# Reading the interface between a nanobody and a MarR family regulator

A glutamate stands out on one helix of this target, an acidic side chain just beyond an arginine, a leucine and a lysine. The protein is a MarR family transcriptional regulator from Burkholderiaceae, and the binder is a nanobody.

Target sequence: MSLYHENFVWPLDMPGLKKLVLCYVAREARLQSSEAELTIREIAFRCGVSDSAVRTYLKELEQDGHITRLVGPGKTVVYRVNLGEAACSA

Starting nanobody: QVQLVESGGGLVQPGGSLRLSCAASGFTISDYAITWVRQAPGKGPEWIAVINRKGQIFRTDSTKGRFTISRDNAKNTLYLQMTSLKPEDTALYYCAKASDGDDYEYYRGPGTQVTVSS

Computed backbone of the complex, before any changes:
Amino acid sequence: MSLYHENFVWPLDMPGLKKLVLCYVAREARLQSSEAELTIREIAFRCGVSDSAVRTYLKELEQDGHITRLVGPGKTVVYRVNLGEAACSA
Amino acid sequence: QVQLVESGGGLVQPGGSLRLSCAASGFTISDYAITWVRQAPGKGPEWIAVINRKGQIFRTDSTKGRFTISRDNAKNTLYLQMTSLKPEDTALYYCAKASDGDDYEYYRGPGTQVTVSS
């Protein structure tokens, strides 16, 4: 559980429900690894949204670079919360 | 038919540098977040860096700023510039594209081996 990761989410410019999902994933991330092992159902329950909405938001968050979906041993899925920003490269 | 093909790996002495390339085909690299991942023998995958559609870069603290991700949209190619290489950087390095579907796997390349050894 990491308030550190969550605090980076609040200033991001994104729709409220997508931000809520990222806040929850970031809060559940381990401080040292930045990884959260979560199911779609867990996220949907905690955020009060449908499973399909969670899938959509997670896909968008991945495409925006805020999370990375990793497959670990035994095909376990974890979400790496990506903090910080660098300037755009030309 | 999405394809990612990595190159530029090899044997290098500690303190050396390498530039890895990831050539993409079947999609436009700038439309997706593209990630460098490494996997050492006997370990799980380790996320290194990502560049998103807007060109914003996120990278792991574990490499202490020694690795820099970039892309060349005209060549549809992603790069990883590695400097000050250490033996613990020895791994298979591959690039990955976020999935468009509901699957739990990234589309990835076969990888390029980096070996840092005296």

All structures and binding changes here come from a computer model, not from measurements. Numbering runs sequentially along each chain and follows no antibody scheme. Each variant is made from, and compared with, the best so far, called the working design.

## CDR2 and CDR3

The first variant combines F58->Y in CDR2 with A98->D and D100->L in CDR3. The starting nanobody has no reliable placement on the target, so the old residues have no contacts to assign. Predicted binding deteriorates versus the start. The variant cannot be placed either, leaving no structural explanation, and it is dropped.

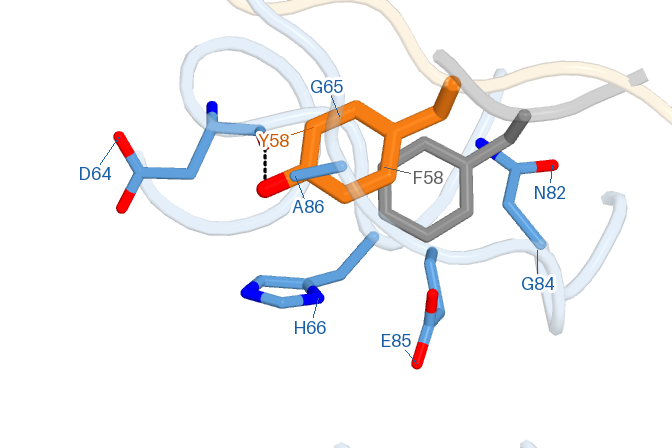
F58->Y, with the old side chain in gray, the new one in orange, and target residues including G65, E85 and A86 in blue. Only one of the repeated predictions is pictured each time, with dashes for its possible hydrogen bonds; only those that persist from model to model count as bonds in the text.

Next come R53->Y in CDR2 and S99->W and Y106->E in CDR3, again with no dependable prior contacts. The trio is likely an improvement, and it becomes the working design. A defined pose appears, with binder Y53 against target Q63 and binder E106 against target V71. W99 nestles among the target's R55, L58, K59 and R69, and its backbone hydrogen-bonds to the helix glutamate, E62. A broad indole plausibly suits the leucine and the long hydrocarbon stems of those basic residues, though no single mutation can be credited.

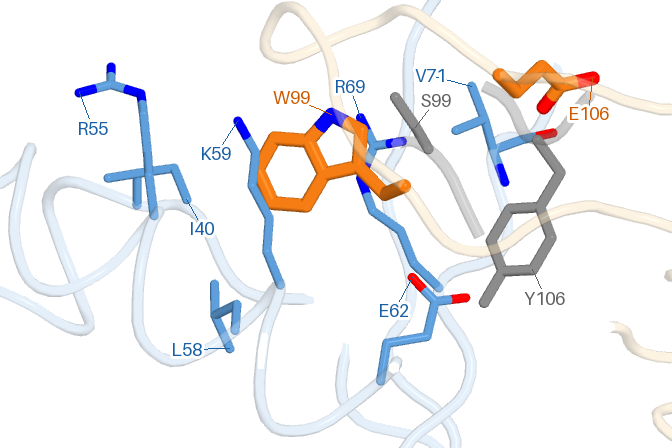
S99->W and Y106->E with target R55, L58, K59, E62, R69 and V71.

## The target's tail and strand

I57->K and R59->N both alter CDR2. Binder I57 rests on target S89 and shares a main-chain hydrogen bond with A87, while binder R59 grazes target E85. As a result of the pair, predicted affinity decreases sharply, and both are discarded. No trustworthy pose remains. Replacing a branched hydrophobic residue with lysine may unsettle the pairing with the target's tail, but R59->N could also be responsible.

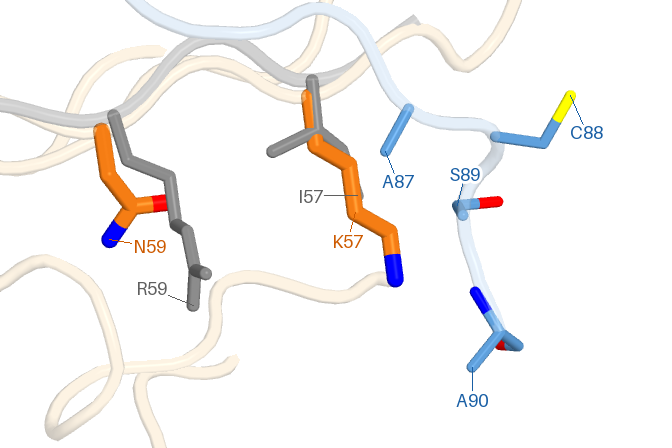
I57->K and R59->N, overlaid on the earlier pose, with target A87, C88, S89 and A90.

In CDR3, E105->R is paired with E106->Y, which restores the original tyrosine. E105 only brushes target R69, and E106 lies on target V71. Once these are introduced, the nanobody becomes a tighter binder in the model, and both carry forward. The R105 backbone hydrogen-bonds to R69 and Y106 covers both R69 and V71, although binder W99 loses touch with target R55. The ring probably offers this strand more packing surface than glutamate does, but the two mutations are not tested separately.

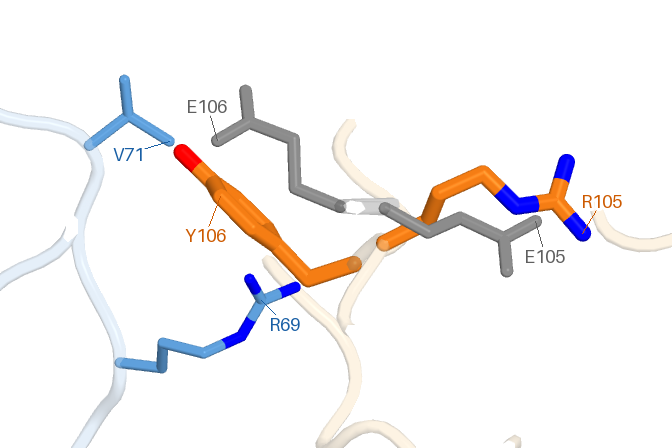
E105->R and E106->Y beside target R69 and V71.

## CDR3 beside target K59

D100->E lengthens by one carbon a binder side chain that only just reaches target K59. Modelled binding deteriorates greatly versus the working design, so D100 stays. The pose becomes uncertain even though the charge is preserved, and such a faint contact does not explain the loss.

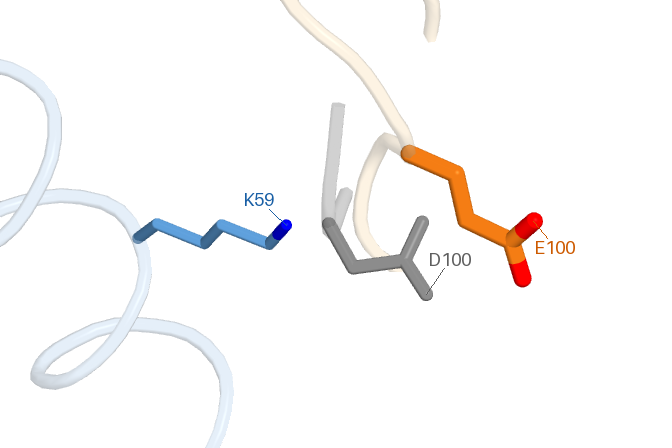
D100->E beside target K59.

D100->S puts a small, neutral, polar residue at that same glancing contact with K59. It is likely a major setback and is not kept. Again the model cannot settle on a placement. Since neither charge nor small size suffices, aspartate's particular geometry may help shape the loop.

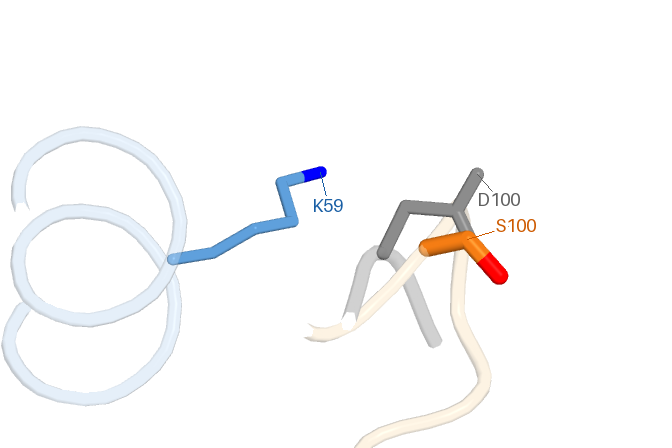
D100->S beside target K59.

## Around target Q63, D64 and T68

A33->N enlarges a CDR1 residue that sits against target Q63 and hydrogen-bonds to it through the binder's backbone. Expected affinity decreases steeply as a result, and alanine is retained. There are no reliable new contacts to inspect, but such a close backbone approach may leave room for little beyond a methyl group.

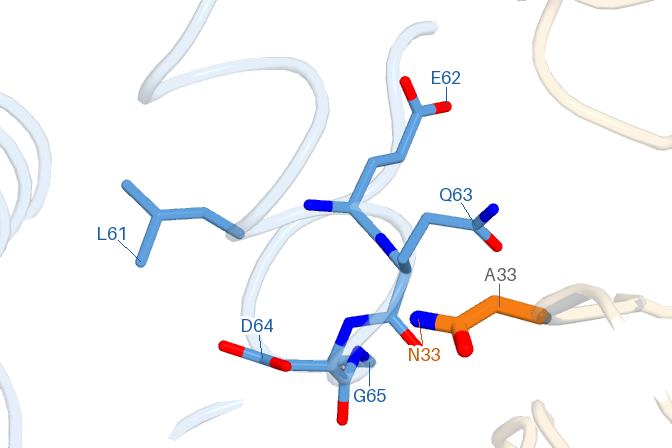
A33->N, overlaid on the earlier pose, with target E62, Q63 and D64.

A33->Y, N52->Q and Y106->W add bulk to all three CDRs. A33 meets target Q63, N52 touches target D64 and hydrogen-bonds to its backbone, and Y106 lies across target R69 and V71. With these in place, the nanobody is predicted to be a much weaker binder, and the working design stands. The complex is no longer well defined. Crowding is a reasonable guess, though it could arise at any of the three sites.

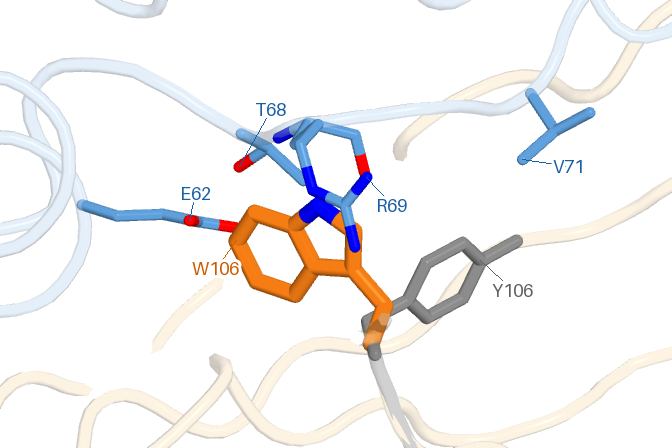
Y106->W, overlaid on the earlier pose, with target E62, T68, R69 and V71.

T35->I removes a CDR1 hydroxyl beside target T68, while Y106->R replaces the ring on target R69 and V71. Computed binding deteriorates badly, and neither mutation is adopted. No credible pose emerges. An arginine next to R69 could be repelled, but its effect cannot be separated from the isoleucine's.

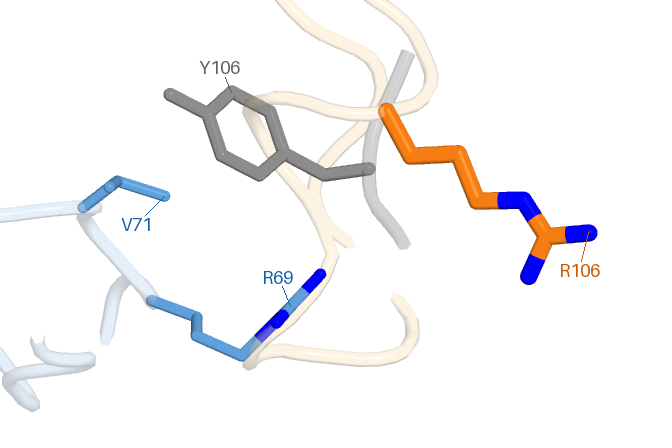
Y106->R, overlaid on the earlier pose, with target R69 and V71.

## Along the helix from R55 to D64

A98->S adds a hydroxyl to a CDR3 residue lying against target E62. This is likely an improvement, and it joins the working design. S98 keeps the E62 contact, and the differences appear elsewhere. Binder W99 regains target R55, the backbone of binder G101 hydrogen-bonds to that arginine, and framework P45 reaches target G72, while binder Y32 leaves target Q63. Serine may be a more comfortable neighbour for a carboxylate, letting the loop reseat a little.

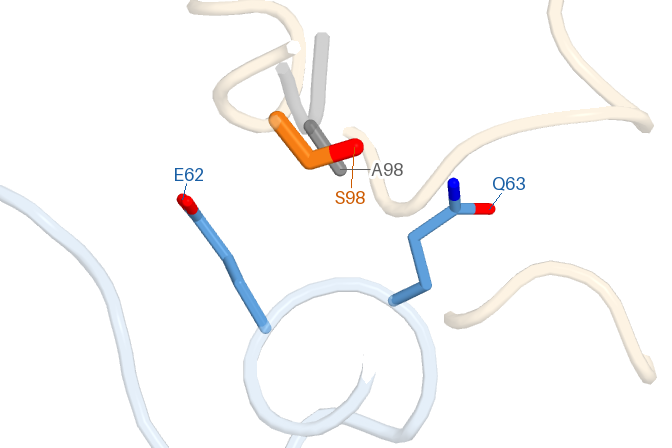
A98->S beside target E62 and Q63.

N52->Y and G101->A alter two hydrogen-bonding binder residues, the first engaging the main chain of target D64 and the second target R55. As a result, predicted affinity falls a long way, and the pair is dropped. The variant has no dependable placement. Tyrosine probably cannot mimic asparagine's short reach, and alanine may restrict a turn that glycine allows.

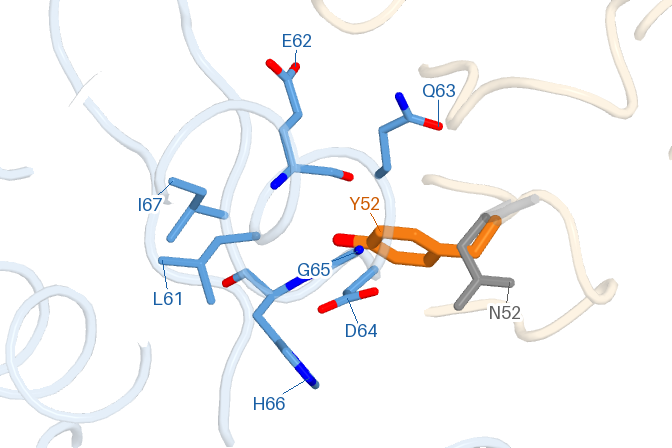
N52->Y, overlaid on the earlier pose, with target residues L61 through I67.

N52->D comes with R59->H. Binder N52 bonds to the target's D64 backbone, while binder R59 skims target E85, A86 and C88. Once both are introduced, the modelled nanobody becomes a far weaker binder, so neither is kept. Its position on the target is unresolved. Aspartate matches asparagine in size but lacks its hydrogen-bond donor and brings negative charge toward D64. Losing arginine near E85 may matter too.

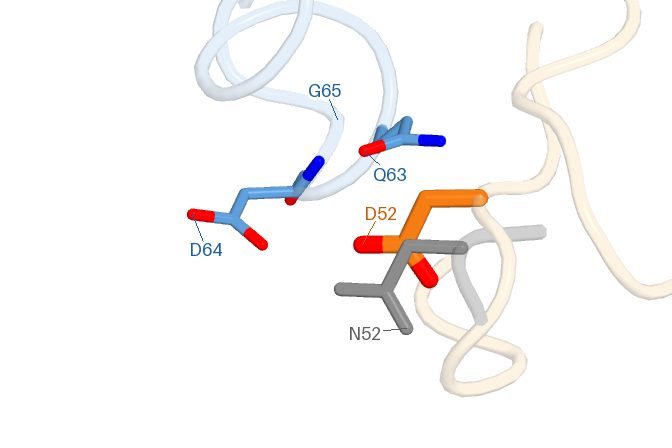
N52->D beside target Q63, D64 and G65.

## CDR3 across helix and strand

S98->Q, D103->K and Y106->F arrive together. S98 touches target E62, D103 forms a salt bridge with target R55, and Y106 now rests on target V71 alone. Predicted binding deteriorates severely versus the working design, which is unchanged. No clear pose survives. Reversing the charge opposite R55 is a natural suspect, although the larger glutamine or the missing tyrosine hydroxyl could contribute.

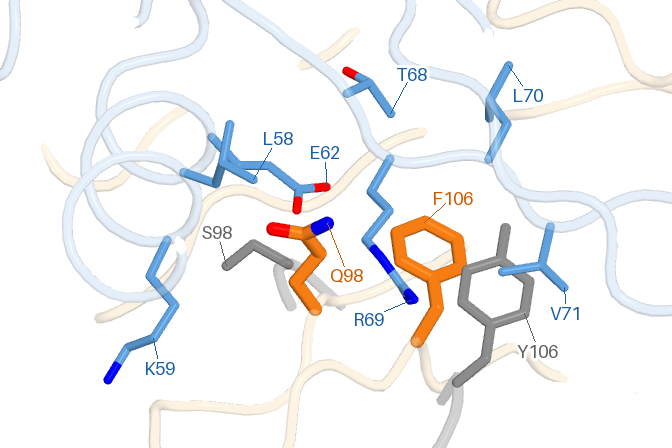
S98->Q and Y106->F, overlaid on the earlier pose, with target E62, T68, R69 and V71.

D100->F puts an aromatic ring where the binder's aspartate lightly touches target K59. It is likely a large setback and is set aside. The model again finds no convincing arrangement. Acidic, small polar and hydrophobic replacements all fare poorly, which fits a role for D100 in loop shape, though the contacts do not show one.

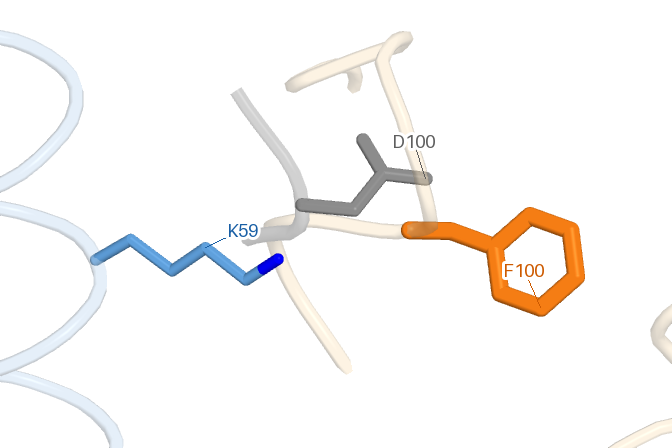
D100->F beside target K59.

A33->Y and W99->R replace the alanine on target Q63 and the tryptophan among target R55, L58, K59 and R69. Computed affinity decreases greatly, and the variant is rejected. The nanobody moves to a different patch, with its Y33 on target S33. Binder R99 lies against target L31 and Q32, hydrogen-bonding to their backbones and to S34. The move suggests that the original site no longer fits, through lost indole packing, crowding at binder position 33, or both.

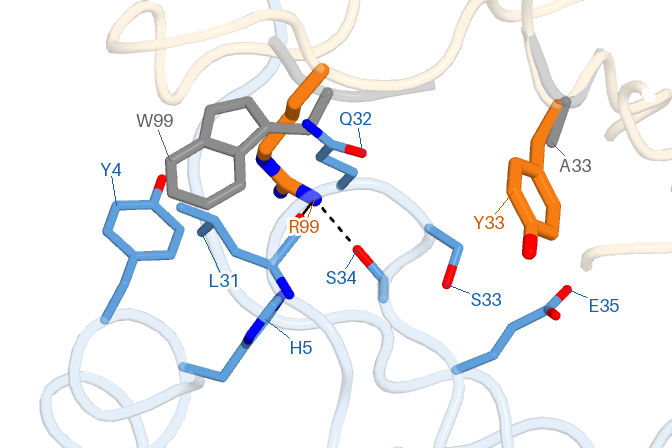
W99->R and A33->Y, with the old binder overlaid on the new pose, near target L31, Q32, S33 and S34.

W99->T, R105->E and Y106->D make CDR3 smaller and more acidic. W99 occupies its site between helix and strand, R105 now only grazes target R69, and Y106 contacts target V71. With these mutations, the nanobody is expected to be a much weaker binder, and none carries forward. It cannot be placed with any certainty. Negative charge near a basic patch apparently does not make up for removing two aromatic rings.

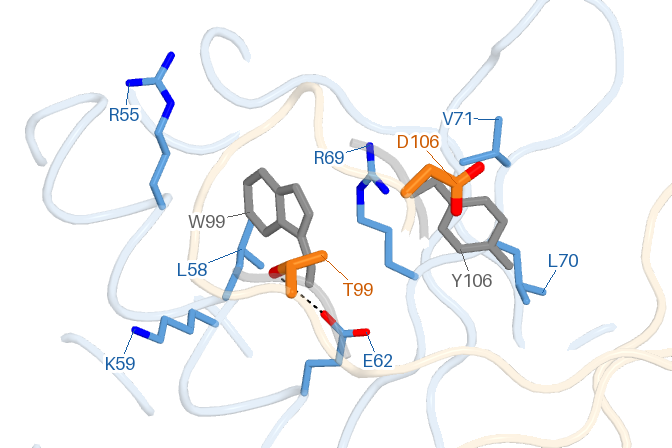
W99->T and Y106->D with target R55, L58, K59, E62, R69 and V71.

## The whole interface

The best design overall carries R53->Y, A98->S, S99->W and E105->R: QVQLVESGGGLVQPGGSLRLSCAASGFTISDYAITWVRQAPGKGPEWIAVINYKGQIFRTDSTKGRFTISRDNAKNTLYLQMTSLKPEDTALYYCAKSWDGDDYRYYRGPGTQVTVSS

Its predicted binding is far better than the start's, although the model is only moderately confident of the interface.

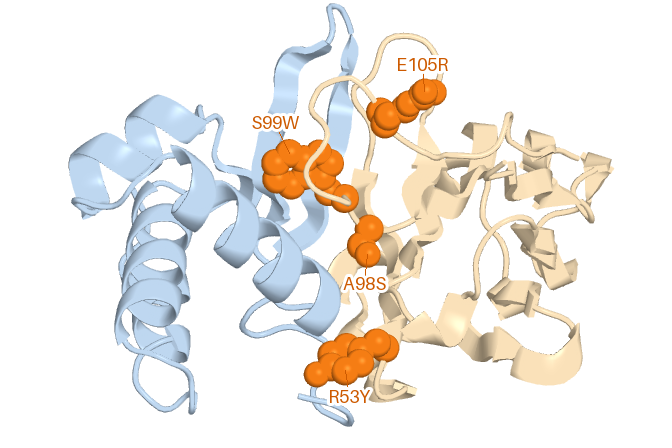
The final complex, with the target pale blue, the binder pale orange, and side chains that differ from the start as orange spheres.

The predictions favor a large aromatic at binder position 99, set among target R55, L58, K59 and R69, with a small polar S98 beside target E62. They also favor aspartate at 100, for reasons the contacts leave open. Binder G101 and D103 engage target R55, and tyrosines 53 and 106 cover target Q63 and V71, respectively. Those residues, like W99 and R105, are only ever changed in combinations, so their individual worth is less certain.

Near the end of the target helix, the preferred binder keeps a tiny A33 against Q63 and a short amide, N52, at the D64 backbone. Along the strand, binder T35 and V37 meet target T68 and L70. Framework W47 hydrogen-bonds to T68 and lies against target R80, N82 and E85, while binder F58 covers target G65 and A86. V37 and W47 are never varied.

The modelled results argue against adding bulk at binder positions 33 or 52, replacing D100, stripping the aromatics from CDR3, or placing positive charge opposite target R55. Even a change as conservative as aspartate to glutamate can cost this nanobody its predicted pose.